Student: A tyrosine on a loop stands out at this site, with two binder helices resting against it. The target is a GNAT family N-acetyltransferase from Actinomycetes: MASPTIHAAPLADLGALDVHDLYKLRVDVFVHEQDCPYAEIDEVDAAPTTLHYRALYDGGLAGTLRLFPSSAHGGVMHIGRVVTSPQFRGQGVAGRLIEKAIADAGDTPIEIGAQSYLEDWYGRFGFVRCGDEYLDERIPHIPMRREPLQH

The starting design is a 92-residue minibinder: MTEEAREKALEALSKLLKLLSKNGFFEKPENQEIRTRLVNLYLGNEEAKMTLRQFQLITVSIHESPFFKKHKKKLNEYFAIIHEQLDGGTER

Predicted starting complex, target first:
Amino acid sequence: MASPTIHAAPLADLGALDVHDLYKLRVDVFVHEQDCPYAEIDEVDAAPTTLHYRALYDGGLAGTLRLFPSSAHGGVMHIGRVVTSPQFRGQGVAGRLIEKAIADAGDTPIEIGAQSYLEDWYGRFGFVRCGDEYLDERIPHIPMRREPLQH
Amino acid sequence: MTEEAREKALEALSKLLKLLSKNGFFEKPENQEIRTRLVNLYLGNEEAKMTLRQFQLITVSIHESPFFKKHKKKLNEYFAIIHEQLDGGTER
Repeated sequence: MASPTIHAAPLADLGALDVHDLYKLRVDVFVHEQDCPYAEIDEVDAAPTTLHYRALYDGGLAGTLRLFPSSAHGGVMHIGRVVTSPQFRGQGVAGRLIEKAIADAGDTPIEIGAQSYLEDWYGRFGFVRCGDEYLDERIPHIPMRREPLQH
Repeated sequence: MTEEAREKALEALSKLLKLLSKNGFFEKPENQEIRTRLVNLYLGNEEAKMTLRQFQLITVSIHESPFFKKHKKKLNEYFAIIHEQLDGGTER
């Protein structure tokens, strides 16, 4: 399978049907499939500093994530809302999206709230555990942070 | 292509089932439904499709087992491979 094309843009720069596809995917997976009772669509989505990533194949939207400034730490970006379309699962789409976000972040550190069993997986991209395990909807999570290369 | 990723996930799932069985996890009555769900996932049974949420809750039950610490690295590796097949859509 060829690599996807990855597009990154603020929400306001997307066409209405692109926004529809992005939100439908997030709602279908997080709300319908996973029964997570969160406010899925929030004010972070609309912020001009938030980049929405879309992995695209000829068959449509394969996955998405958002990259936005951390509310907790100045000068740090956060990755969230990582989701892969059911028909594209198991093809490394999430990893490609994360690699693109890392490249775009450049010398800016990135943080995530990772499911604990994904620690080594995120480690392949340079993320390191940076705090205590916590529960999110009963699932163990750890905070992780990727520092850009430094000496 | 999904075929290579599917084979990797099936291998991880087979190893997970063997490790759980070897450590007596499925001998406990409360874990019988977990065995059924993992076997159906391995067989690709559309009637008993597993959501990522359901899988995540299974990993919690395994995490609470007394043998988890001894096998943590292997178990988390299997969990991560299977997770990728079910979608990584829980990061916020």

Tutor: The structures and binding effects are all computed, not measured, and may be mistaken.

Student: How does mutating the binder's aspartate 87 to threonine fare against the start?

Tutor: It is predicted to fare better, and becomes the reference, the design we build on. Asp87, in helix 4, forms a salt bridge with target Arg89 and hydrogen-bonds to the backbone of target Thr84. Thr87 instead bonds to Arg89 through its own backbone, while binder Phe55 gains contact with that tyrosine, target Tyr117. The contacts don't clearly explain the gain.

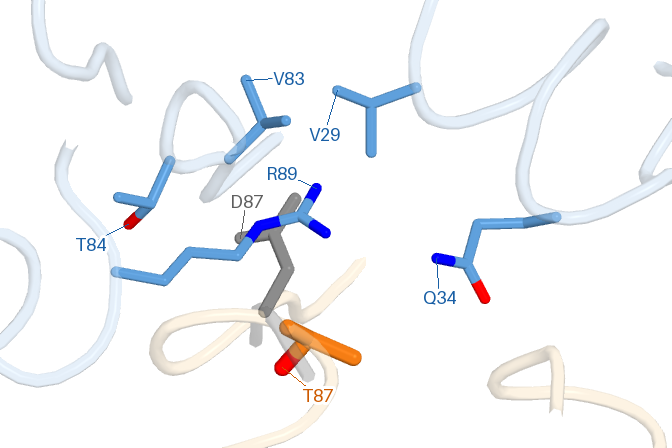
Aspartate 87 to threonine near target Thr84 and Arg89, with the old side chain gray, the new one orange and target residues blue. Each close-up shows one of several predicted models, with close polar atoms joined by dashes; the text follows the consensus of the predictions, so the two can differ.

Student: Does glutamate 77 to lysine weaken or strengthen binding?

Tutor: Neither; predicted binding is steady, so the reference stays. Neither side chain at this helix 4 position has a lasting target contact, which probably makes the charge reversal harmless.

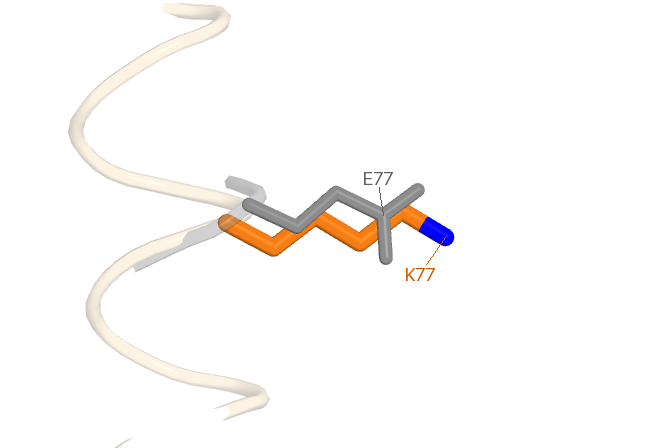
Glutamate 77 to lysine, with no target residue close enough to draw.

Student: Judge leucine 52 to alanine, threonine 87 to arginine and glutamate 91 to phenylalanine together: does binding drop?

Tutor: Yes, predicted binding drops sharply, and we keep the reference. There, Leu52 rests on target Gln34, Thr87 bonds to target Arg89, and Glu91, in the binder's tail, nestles among target Val82, Ala114, Gln115 and Tyr122. The new design can't be placed reliably. Lost packing, repulsion between arginines or crowding by phenylalanine could each contribute.

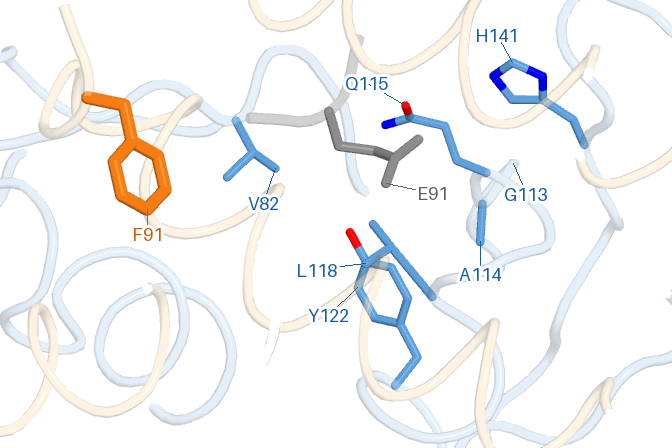
Glutamate 91 to phenylalanine, laid onto the earlier pose near target Val82, Gln115 and Tyr122.

Student: Is binding better after lysine 18 to arginine, or not?

Tutor: Not better; it's predicted to be unchanged, so lysine stays. Neither residue at this helix 1 position engages the target.

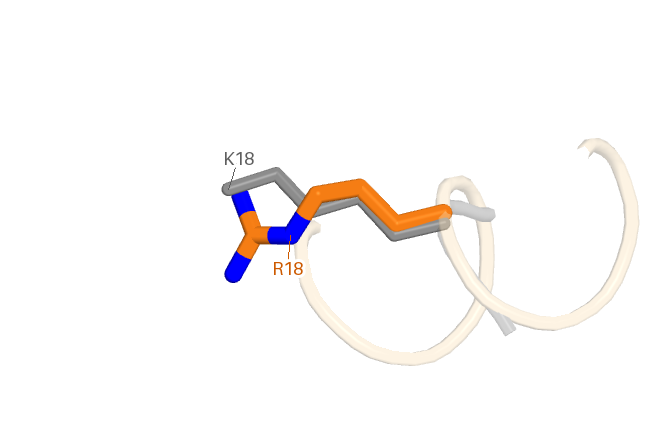
Lysine 18 to arginine, with no target residue near enough to show.

Student: If the binder carried arginine 53 to lysine, would binding get stronger?

Tutor: No, it's expected to stay about the same, and the reference stands. Arg53, in helix 3, hydrogen-bonds to the backbone of target Glu137. Lysine only grazes that residue and target Gln34, so the bond seems dispensable.

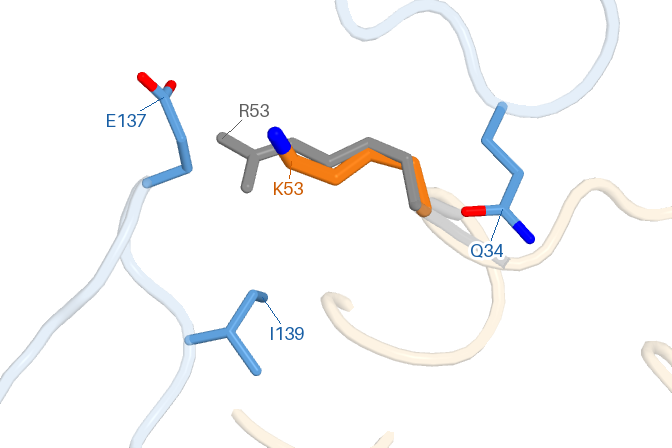
Arginine 53 to lysine beside target Gln34, Glu137 and Ile139.

Student: How does histidine 63 to arginine fare?

Tutor: Better, by prediction, and this design is the new reference. His63, in helix 3, only brushes target Glu133. The longer, positive arginine forms a salt bridge with it and lies against target Pro140, which may help in this design.

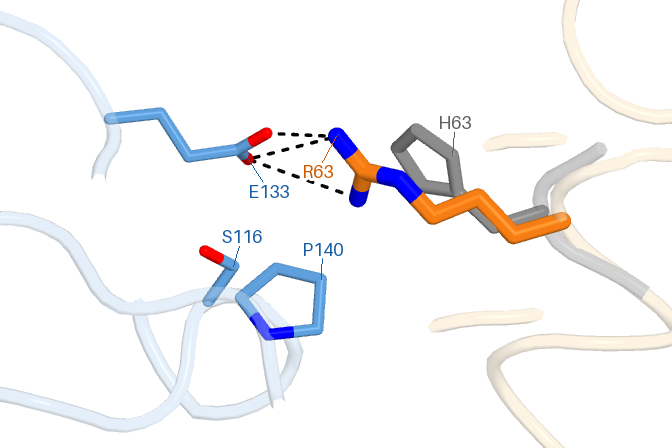
Histidine 63 to arginine beside target Glu133 and Pro140.

Student: Does threonine 51 to serine weaken or strengthen binding?

Tutor: Neither; modelled binding is steady, and threonine stays. Both small residues in this loop just skim target Glu33, so threonine's methyl group apparently adds little.

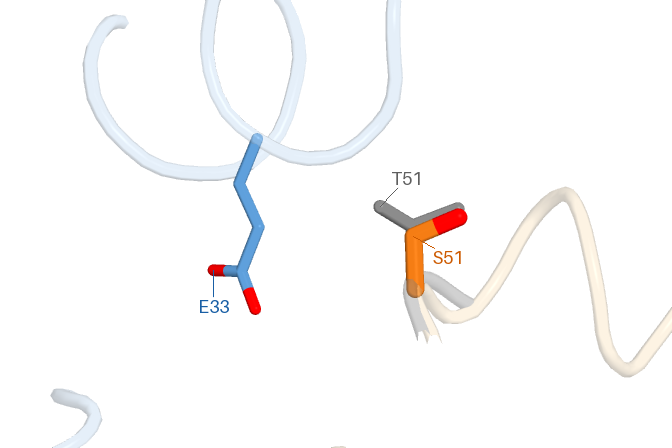
Threonine 51 to serine beside target Glu33.

Student: Take asparagine 76 to phenylalanine, glutamate 84 to phenylalanine and glycine 88 to tyrosine: does binding drop?

Tutor: No, it holds steady in the prediction, and none is kept. Phe76 retains asparagine's contact with target Tyr117 and adds Ser116. Phe84 covers target Leu118 and Trp121, where glutamate made little contact. Tyr88 trades a backbone bond to target Thr84 for packing against Val29, Pro86 and Arg89. Gains and losses may cancel.

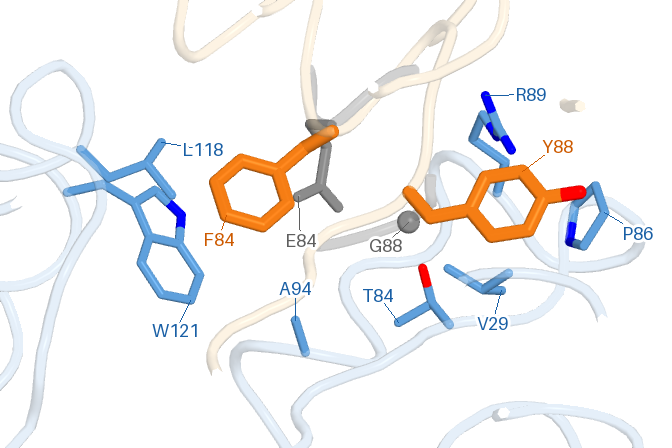
Glycine 88 to tyrosine and glutamate 84 to phenylalanine near target Pro86, Arg89 and Trp121, with the old binder laid onto the new pose.

Student: Is binding better after threonine 51 to arginine?

Tutor: Not better; computed binding is unchanged, as is the reference. Arginine turns a glancing contact with target Glu33 into a hydrogen bond to its backbone, perhaps too exposed to water to matter.

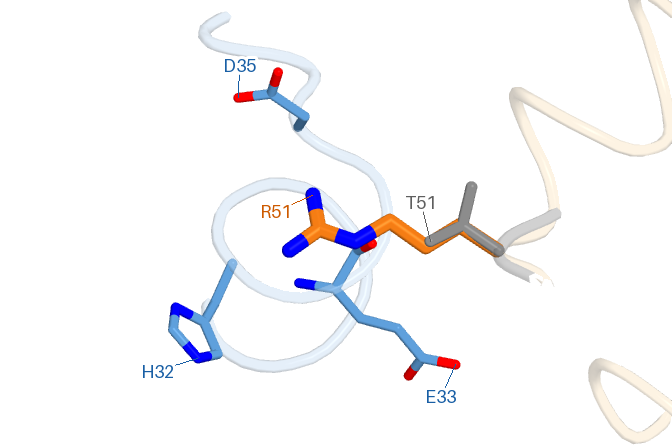
Threonine 51 to arginine near target His32, Glu33 and Asp35.

Student: With arginine 53 to lysine, threonine 87 to tyrosine and glycine 89 to isoleucine, would binding get stronger?

Tutor: Yes, it's predicted to, and all three enter the reference. Lys53 keeps the bond to target Glu137 and touches Ile139, while Tyr87 preserves the backbone bond to target Arg89. Binder Gly89 hardly met the target, but Ile89 settles against its Ala94, Leu118 and Trp121. Covering that hydrophobic patch is a plausible cause, since the lysine alone was neutral earlier, but no design isolates it.

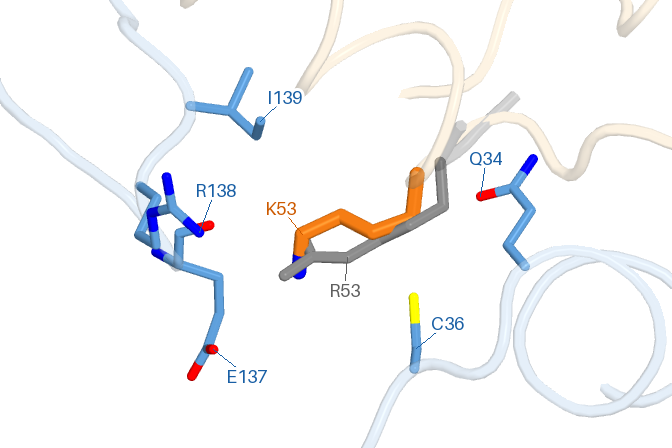
Arginine 53 to lysine near target Glu137, Arg138 and Ile139.

Student: How does a design with glutamine 56 to tryptophan, phenylalanine 79 to tryptophan and glutamate 91 to serine fare?

Tutor: It fares worse in the prediction and is set aside. Both tryptophans still lie against target Tyr117, but position 56 loses its hydrogen bond to target Gln115. Ser91 keeps the backbone pairing with target Arg81 and Val82 and bonds to Gly113, yet gives up Ile112, Ala114, Gln115 and Tyr122. An underfilled pocket may be responsible, though the bulky tryptophans could be too.

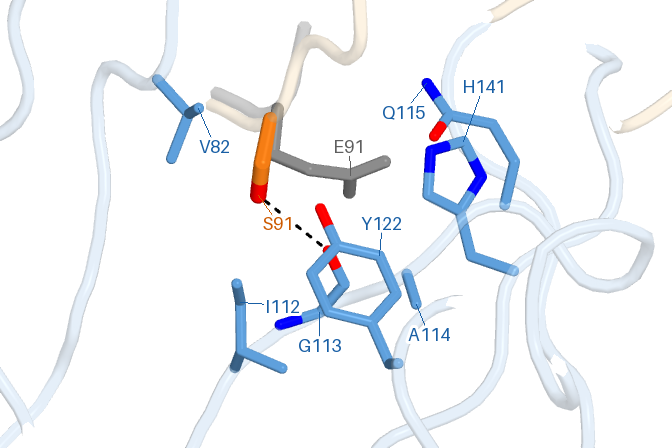
Glutamate 91 to serine among target Val82, Gly113, Gln115 and Tyr122.

Student: Does lysine 73 to asparagine weaken or strengthen binding?

Tutor: Neither, by prediction, so lysine stays. Helix 4 loses its salt bridge to target Asp120, apparently at little cost, as is common for surface charge pairs.

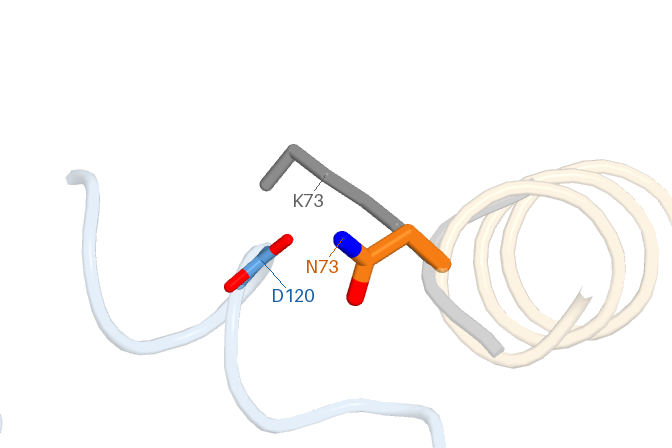
Lysine 73 to asparagine beside target Asp120.

Student: Judge glutamate 84 to isoleucine: does binding drop?

Tutor: No, modelled binding holds steady, and the reference stands. Glutamate touches and hydrogen-bonds to target Trp121, whereas isoleucine makes nonpolar contact with it and Leu118. That looks like an even exchange.

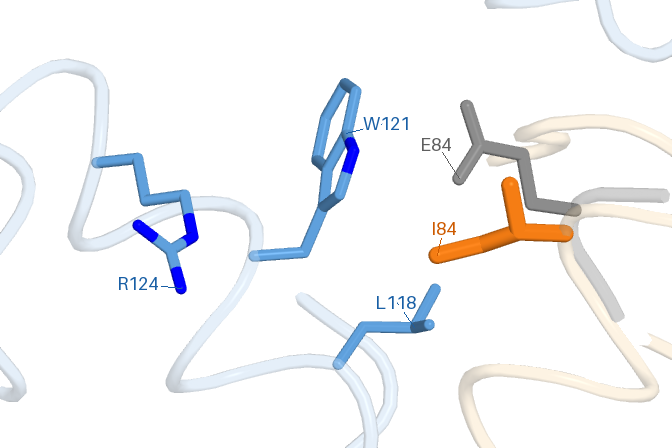
Glutamate 84 to isoleucine near target Leu118 and Trp121.

Student: Is binding better after lysine 73 to leucine, or not?

Tutor: Not better; it's predicted unchanged, and the mutation isn't kept. Like asparagine, leucine loses touch with target Asp120, again suggesting that bridge is optional.

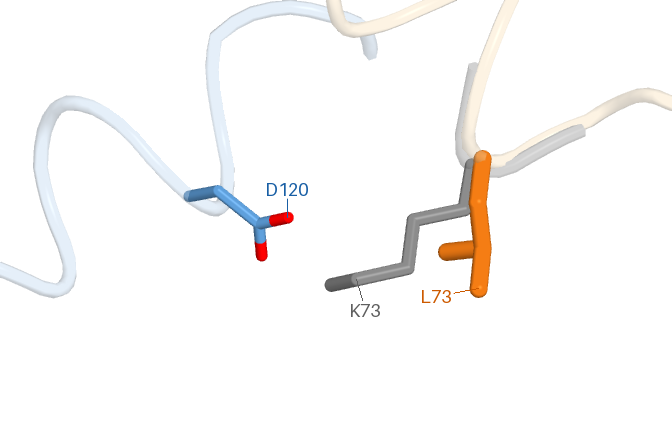
Lysine 73 to leucine beside target Asp120.

Student: If the binder carried arginine 63 to glycine, would binding get stronger?

Tutor: No, it's expected to stay about the same, and arginine remains. The contacts with target Glu133 and Pro140 vanish, so they can't simply explain the earlier gain. Perhaps removing histidine mattered, or the current reference depends less on this spot.

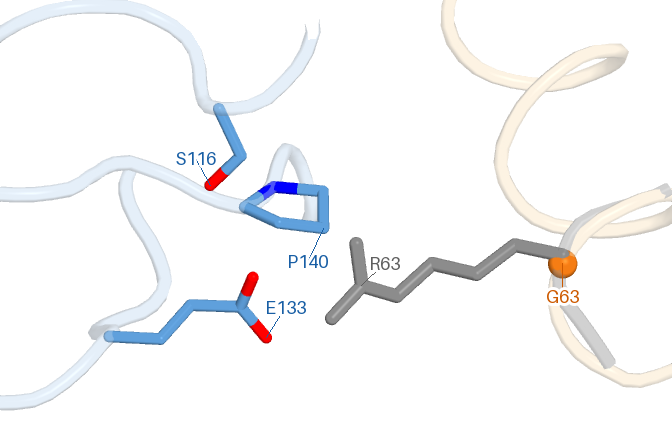
Arginine 63 to glycine near target Glu133 and Pro140.

Student: How does glutamate 91 to leucine fare against the reference?

Tutor: About equally, by prediction, so glutamate stays. Leucine loses the hydrogen bonds to target Gln115 but keeps the backbone pairing and fits against target Ile79, Val82, Ile112 and Tyr122. Serine and phenylalanine both appeared in poorer designs, so size may matter more than charge, although neither was tried alone.

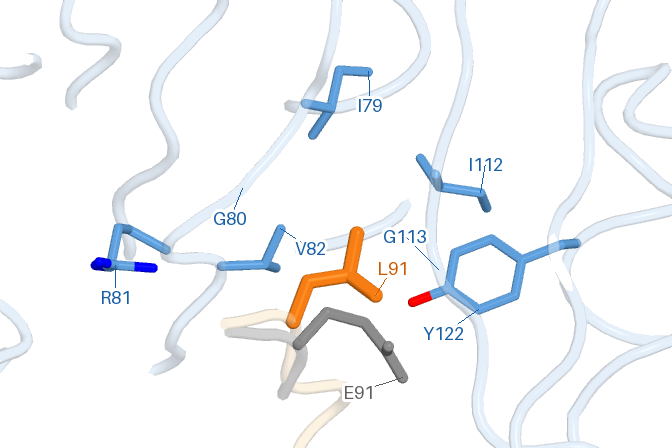
Glutamate 91 to leucine among target Ile79, Val82, Ile112 and Tyr122.

Student: Which design is best overall?

Tutor: The one carrying Lys53, Arg63, Tyr87 and Ile89. It is predicted to bind far better than the start, with a confidently modelled interface: MTEEAREKALEALSKLLKLLSKNGFFEKPENQEIRTRLVNLYLGNEEAKMTLKQFQLITVSIRESPFFKKHKKKLNEYFAIIHEQLYGITER

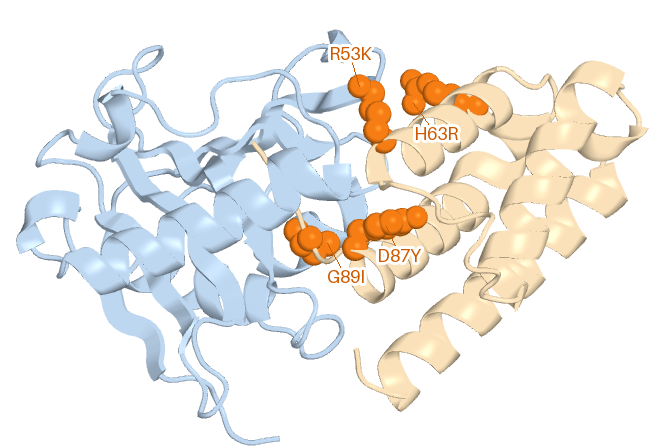
The final complex, with the target pale blue, the binder pale orange and side chains that differ from the start as orange spheres.

Student: So what does this target want from a binder?

Tutor: The predictions favor a tail whose backbone pairs with the target strand at Arg81 and Val82, with a medium-sized glutamate or leucine at binder position 91. Next to it, Arg92 forms salt bridges with target Glu40 and Asp136. They also favor neutral threonine or tyrosine over aspartate at 87, and probably a hydrophobic residue at 89 against target Leu118 and Trp121. On the binder's helices, polar Gln56 and His83 hydrogen-bond to target Tyr117, while aromatic Phe79 rests against it.

Arginine suits position 63 but appears dispensable, and positions 18, 51, 53, 73, 77 and 84 tolerate the mutations tried. The predictions argue against two combinations: serine at 91 with tryptophans at 56 and 79, and above all phenylalanine at 91 with alanine at 52 and arginine at 87.